# Side-chain changes in a minibinder against a Bacteroidales cofactor biosynthesis protein

The starting design is an 82-residue minibinder that sits against a dinitrogenase iron-molybdenum cofactor biosynthesis protein from Bacteroidales, possibly one domain of the full protein. All structures and changes in binding described here are computed, and none has been checked by experiment.

Target: MKVAITSSGKELTSLPDKRFGRCNYFVIYDTENDSVEVVDNPNRDHNEGAGPAAVQLIASKGAGKIITGHLGDKAATVAKRLGMEMTPLDDNQRSVEEVIQMIRQNN

Starting design: SLLELAESGEYGDAVLDYLSPAEKIIYMLKRRRRRVRRLLESAGEEKREEYENQLKGYNLVIRAMKEIAREESGGEEEDDED

Co-folded model of the target and the binder:
């Protein structure tokens, strides 16, 4: 299963981004291959539809789960209709790499 | 419908002001999907799967957004447009 994690930077040492539709990057972690892809978010600066467009982007990467700080209502509705799991980041300031390590340990 | 008129491009950007929030999102997604569809027509083998996956994502999200738009306008469920 591929997991989309919102990231503030290109490096896995970056902190996750609290935003979903306007996050700086998506980190796509494949739990089956233990592989990582860092994806620019071109929707960051759009005034309308950033959330649904971000769902389209991560869906195109095969993501079935979203890990982010906040997910807006339209984005959440669309993601749910696509059958995506959604997990909020309500923890301390772990890096994206640390989030990935937690995913590994629970698999 | 206003969305179909906006998609035609014949009436300029003024029609966009009359679209609902959900319809504006559908309009934007369909424009981006058209761009990717054109890219796929001229794509080499190394890019073809990427563009096909992007189109699948657009189709899924556009369908979901059309359902949201129908619910906002009173619950019509028919969806023949694409």
């Amino acid at each position: 299963m591929k997991v989309a994690i919102t990231s503030s930077g290109k490096e896995l040492t970056s902190l996750p981004d609290k935003r979903f539709g306007r996050c700086n990057y998506f980190v796509i972690y494949d739990t089956e291959n233990d592989s990582v892809e860092v994806v620019d978010n071109p929707n960051r600066d759009h005034n309308e539809g950033a959330g649904p467009a971000a769902v389209q982007l991560i869906a195109s990467k095969g993501a079935g789960k979203i890990i982010t700080g906040h997910l807006g209502d339209k984005a959440a509705t669309v993601a749910k209709r696509l059958g995506m799991e959604m997990t909020p980041l309500d923890d301390n300031q772990r890096s994206v790499e640390e989030v990935i390590q937690m995913i590994r340990q629970n698999n | 419908s206003l969305l179909e008129l906006a998609e035609s491009g014949e009436y300029g950007d003024a029609v966009l002001d009359y679209l609902s929030p959900a319809e504006k999102i559908i309009y934007m997604l369909k424009r981006r999907r058209r761009r990717v569809r054109r890219l796929l027509e001229s794509a080499g083998e190394e890019k073809r799967e990427e563009y096909e996956n992007q189109l699948k994502g657009y189709n899924l999200v556009i369908r979901a957004m059309k359902e949201i738009a129908r619910e906002e306008s009173g619950g019509e469920e028919e969806d023949d447009e694409d």

The binder meets the target with its third and fourth helices. On helix 3, K24, I25, M28 and R32 face the target's stretch from N43 to G49, and I25 also reaches target P52 and K74. Helix 4 lies across two target helices, one bearing P52, V55, Q56 and S60, the other K74, T77, V78, R81 and L82. Each mutant is made from, and compared with, the working design, meaning the best design up to that point.

## 1. L29A+E67D

By the model's reckoning, the L29A+E67D mutant is a far weaker binder than the working design. Binder L29 only grazes target A53, while binder E67 forms a salt bridge with target R81. The mutant cannot be placed on the target reliably, so its contacts are unknown. Aspartate keeps the charge but may be too short to reach R81, and alanine removes hydrophobic bulk from helix 3. Neither mutation can be blamed individually.

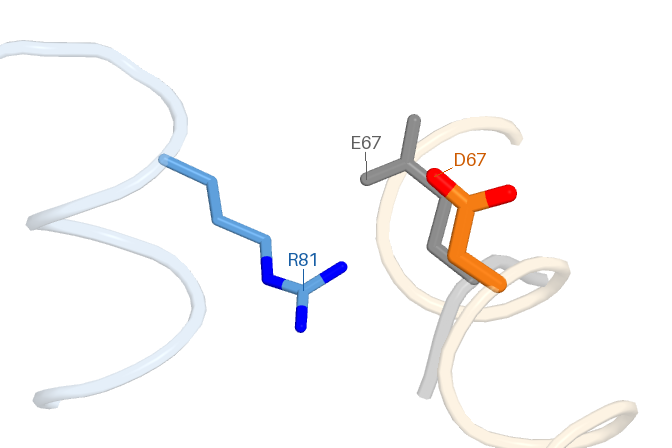
E67D near target R81, with the mutant overlaid on the earlier pose; in the close-ups the old side chain is gray, the new one orange and target residues blue. In every panel, a dashed line is a polar contact in that particular model; a bond that most other predictions lack is treated as absent in the text.

## 2. R32S

The calculation gives weaker binding for R32S. The arginine on binder helix 3 hydrogen-bonds to target N43 and H46 and rests against the histidine, whereas serine keeps no lasting contact with the target. A long hydrogen-bond donor probably spans a gap here that a short one cannot.

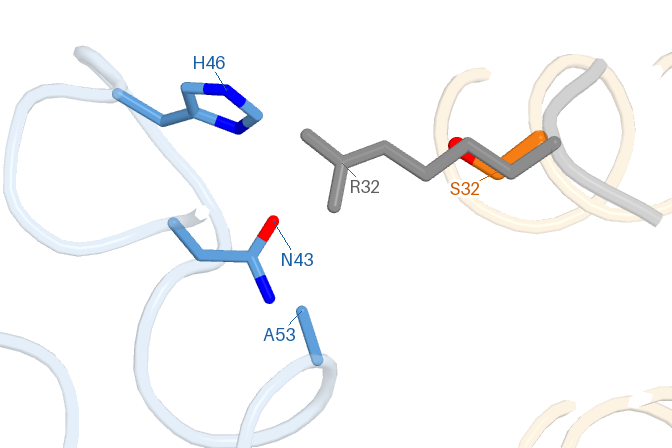
R32S with target N43, H46 and A53.

## 3. L60F

With L60F, the binder is predicted to hold the target far less tightly. L60 on binder helix 4 lies against target L82, a hydrophobic pairing, and the phenylalanine mutant has no trustworthy bound arrangement. Both side chains are nonpolar, which suggests that the larger, rigid ring is the wrong shape for the space.

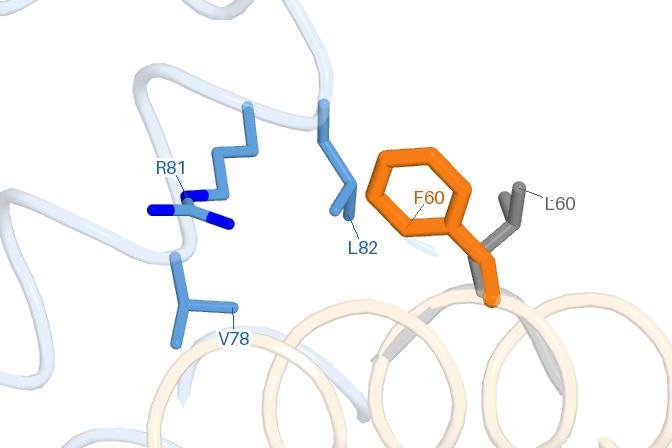
L60F, overlaid on the earlier pose, with target V78, R81 and L82.

## 4. Y58N

The Y58N mutant is modelled as a much weaker binder than the working design. Y58 on binder helix 4 leans on target Q56, offering a broad face to the glutamine side chain. With asparagine, the position of the binder becomes uncertain. A small polar residue probably cannot replace that surface, and asparagine is also less suited to a helix.

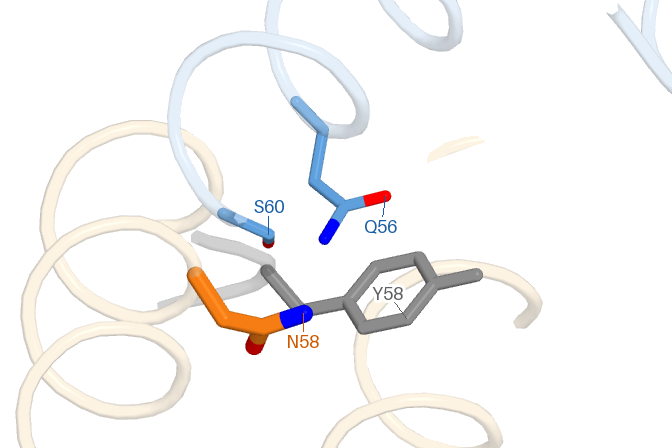
Y58N with target Q56 and S60.

## 5. Q54L

Computed binding is essentially unaltered by Q54L. Binder position 54, on helix 4, makes a backbone hydrogen bond with target Q56 whether it holds glutamine or leucine. The bond evidently does not need the glutamine amide, which may explain the tolerance. The working design keeps Q54.

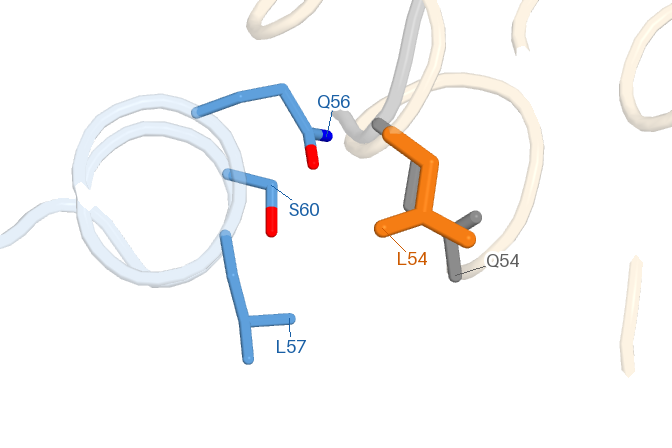
Q54L with target Q56, L57 and S60.

## 6. N53S

With N53S, the modelled binder appears to grip the target less tightly. N53 on binder helix 4 sits against target S60, and the shorter serine only brushes it. Both residues are polar, so lost reach is the likelier explanation.

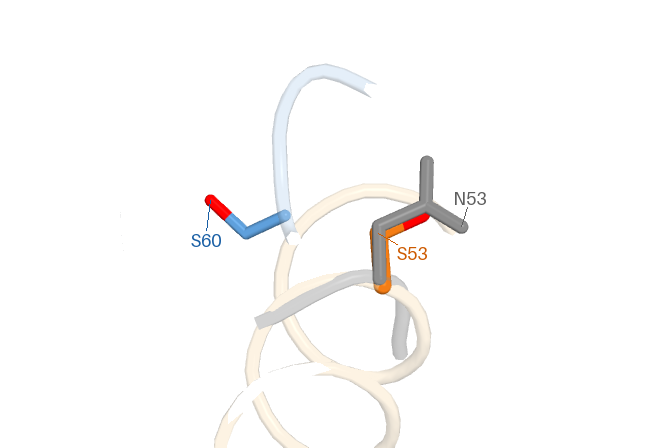
N53S with target S60.

## 7. E72F

The model makes E72F a far weaker binder than the working design. E72 on binder helix 4 forms a salt bridge with target K74, and no dependable complex emerges for the mutant. Phenylalanine removes the lysine's charge partner and puts a hydrophobic ring in a polar setting, either of which could contribute.

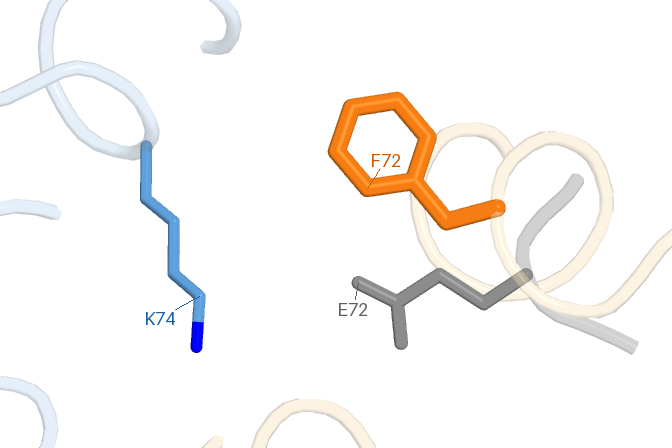
E72F with target K74.

## 8. V61A

Much weaker binding is computed for V61A. V61 on binder helix 4 nestles among target P52, V55, Q56 and V78, touching both target helices. The alanine mutant cannot be positioned with confidence. Removing the valine's methyl groups probably leaves a cavity in the middle of the interface. The starting design remains the working design.

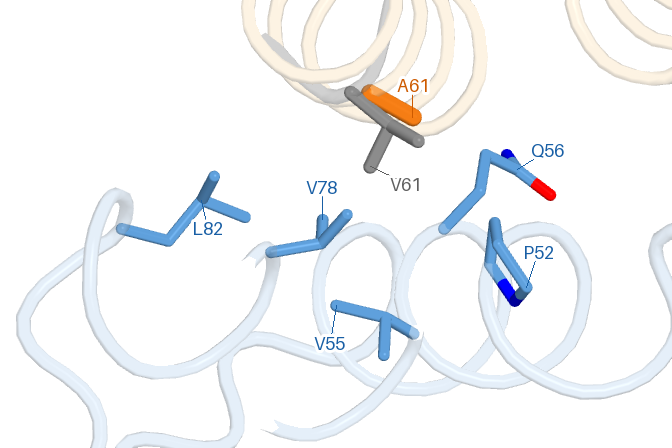
V61A, overlaid on the earlier pose, with target P52, V55, Q56, V78 and L82.

## 9. L29M

With L29M, the binder is expected to bind less tightly. Leucine at this helix 3 position just skims target A53, whereas methionine settles against it. The contacts therefore do not explain the result. Ordering a flexible methionine may cost more than the closer fit returns.

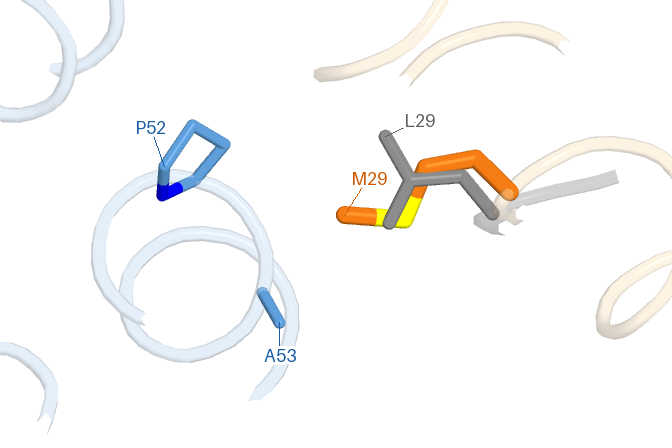
L29M with target P52 and A53.

## 10. A64V

By the model's estimate, A64V is a stronger binder than the working design. Alanine on binder helix 4 touches target V78 and R81, and valine keeps these neighbours while extending to L82. Its extra methyl groups plausibly fill spare room against this largely nonpolar surface, which includes the aliphatic part of the arginine. The mutant becomes the working design.

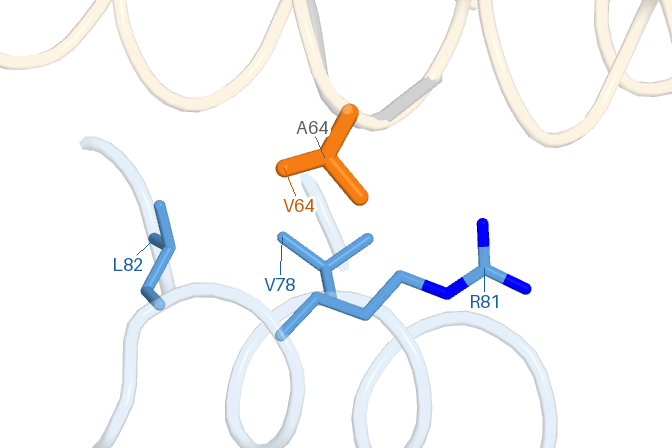
A64V with target V78, R81 and L82.

## 11. E10K+A22S

Tighter binding is computed for E10K+A22S. Binder position 10 lies in a loop and has no persistent target contact as either glutamate or lysine. Position 22, on helix 3, only grazes target K74 before and after. These contacts offer no explanation, and the gain cannot be divided between the charge reversal and the new hydroxyl. Both mutations join A64V in the working design.

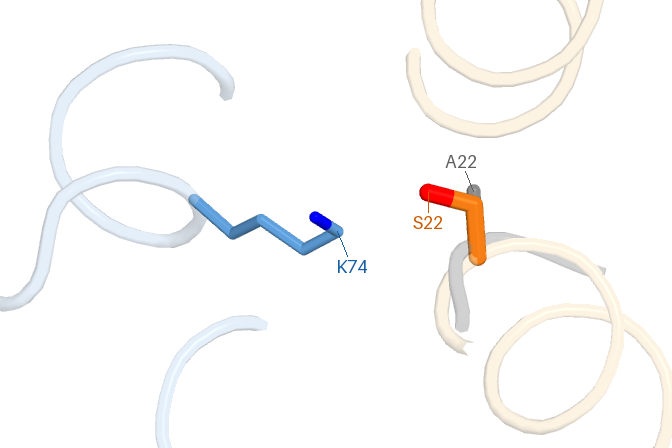
A22S with target K74.

## 12. Y58L

With Y58L, the binder appears in the model to bind less tightly. Leucine still lies against target Q56, but the interface shifts. Hydrogen bonds form from binder S22 to target K74, from binder R32 to target Q56 and, through the backbone, between binder N53 and target S60. Meanwhile binder M28 leaves target G49, R32 loses its bond to target H46, and binder Q54 loses its backbone bond with Q56. The tyrosine ring may seat the binder in a way that leucine does not.

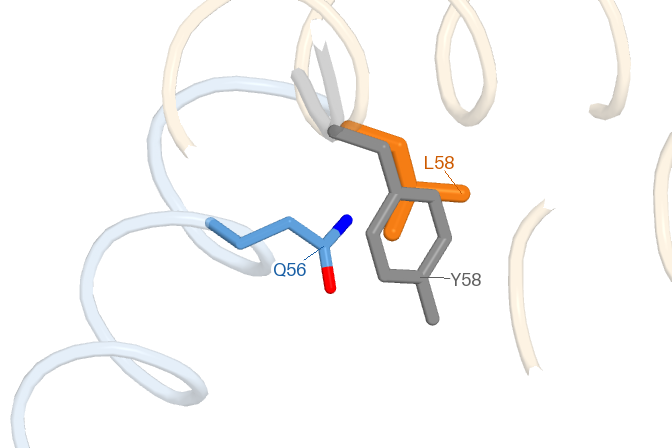
Y58L with target Q56.

## 13. Y58N

Made on the current working design, Y58N is again predicted to be a far weaker binder. This time its contacts can be read: asparagine still touches target Q56, and binder N53 gains a backbone hydrogen bond with target S60. However, binder L60 parts from target L82, and binder M65 from target V78, so the change seems to loosen hydrophobic packing further along helix 4. The order of tyrosine, then leucine, then asparagine is consistent with a need for a large, mostly nonpolar surface.

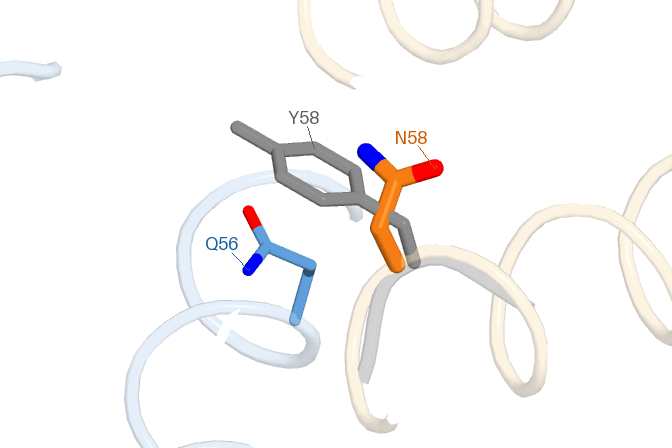
Y58N with target Q56.

## 14. G57A

The calculation indicates tighter binding for G57A. Glycine on binder helix 4 is only in glancing contact with target Q56 and A59, while alanine fits snugly against both and reaches S60. The methyl group probably fills a small gap, and alanine also favors a helix more than glycine does. Binder V64 loses touch with target L82, so that contact appears dispensable here. G57A is carried into the working design.

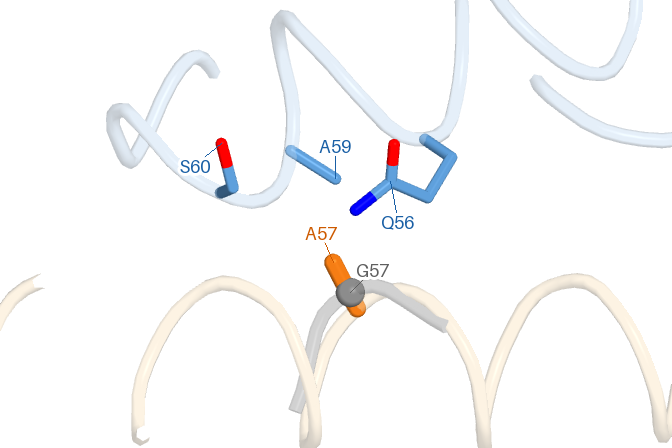
G57A with target Q56, A59 and S60.

## 15. Q54S

With Q54S, the binder is predicted to bind about as tightly as before. Serine keeps the backbone hydrogen bond with target Q56 and adds a further hydrogen bond to the same residue. Such a bond may do little more than replace one with water. As with leucine, the side chain seems to matter little, and Q54 stays.

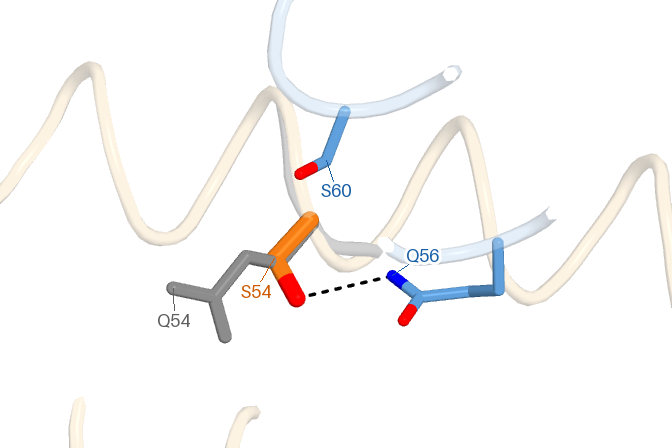
Q54S with target Q56 and S60.

## 16. S22D+R32D

By the model's reckoning, S22D+R32D is about as good a binder as the working design. On binder helix 3, D22 turns a faint contact with target K74 into a salt bridge, while D32 gives up the arginine's hydrogen bond to target N43 and finds no stable partner. Binder K24 also comes to rest on target E48, and binder I25 leaves K74. Given the predicted cost of R32S, a gain at 22 may offset a loss at 32, but neither aspartate is tested alone. Neither is kept.

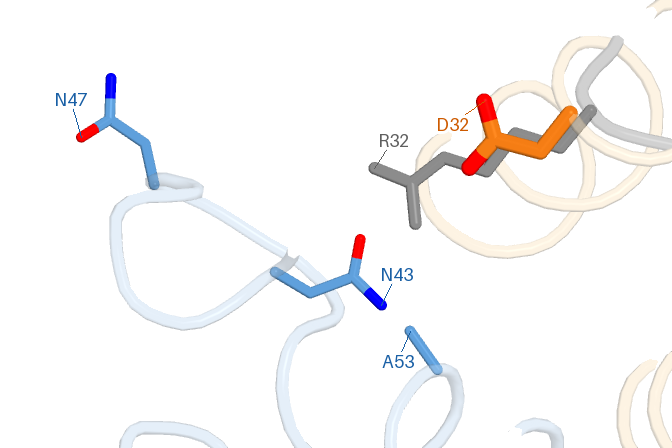
R32D with target N43, N47 and A53.

## The final design and what the target favors

The best design overall is the working design from mutant 14, which carries E10K+A22S+G57A+A64V. Its interface is modelled with confidence, and it is predicted to bind far better than the starting design.

Final design: SLLELAESGKYGDAVLDYLSPSEKIIYMLKRRRRRVRRLLESAGEEKREEYENQLKAYNLVIRVMKEIAREESGGEEEDDED

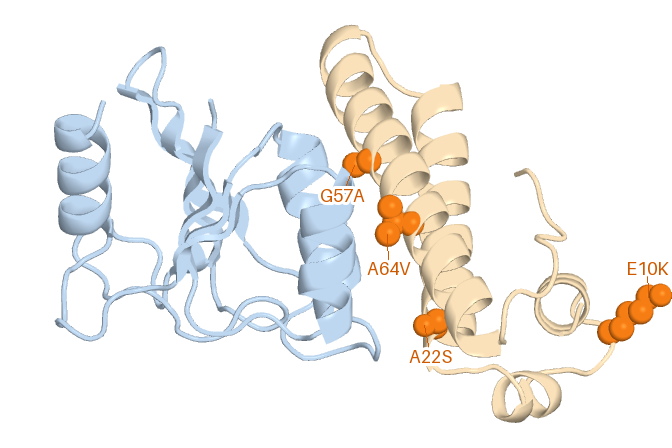
The whole final complex, with the target pale blue, the binder pale orange and the side chains that differ from the start as orange spheres.

The predictions favor a closely fitted hydrophobic face on binder helix 4. V61 sits at its centre between the target helices, supported by M65 against target P52 and V78 and by I68 against target T77. Modest enlargements help nearby: alanine at 57, facing target Q56, A59 and S60, and valine at 64, facing target V78 and R81. Tyrosine is preferred at 58, leucine at 60 and asparagine at 53, while 54 accepts varied side chains.

Around this face, the models pair acidic residues with the target's positive charges: binder E72 with K74, and binder E67 and E71 with R81, although only E72 is tested alone. On helix 3, I25 covers target G49, P52 and K74, leucine is preferred to methionine at 29, and arginine to serine at 32, where it reaches target N43. K10 and S22 are favored as a pair, for reasons that remain unclear.

The predictions argue against shrinking V61, N53 or Y58, and against placing phenylalanine at 60 or 72. An added contact is not enough by itself, as the closer packing of M29 and the extra hydrogen bond of S54 bring no predicted gain.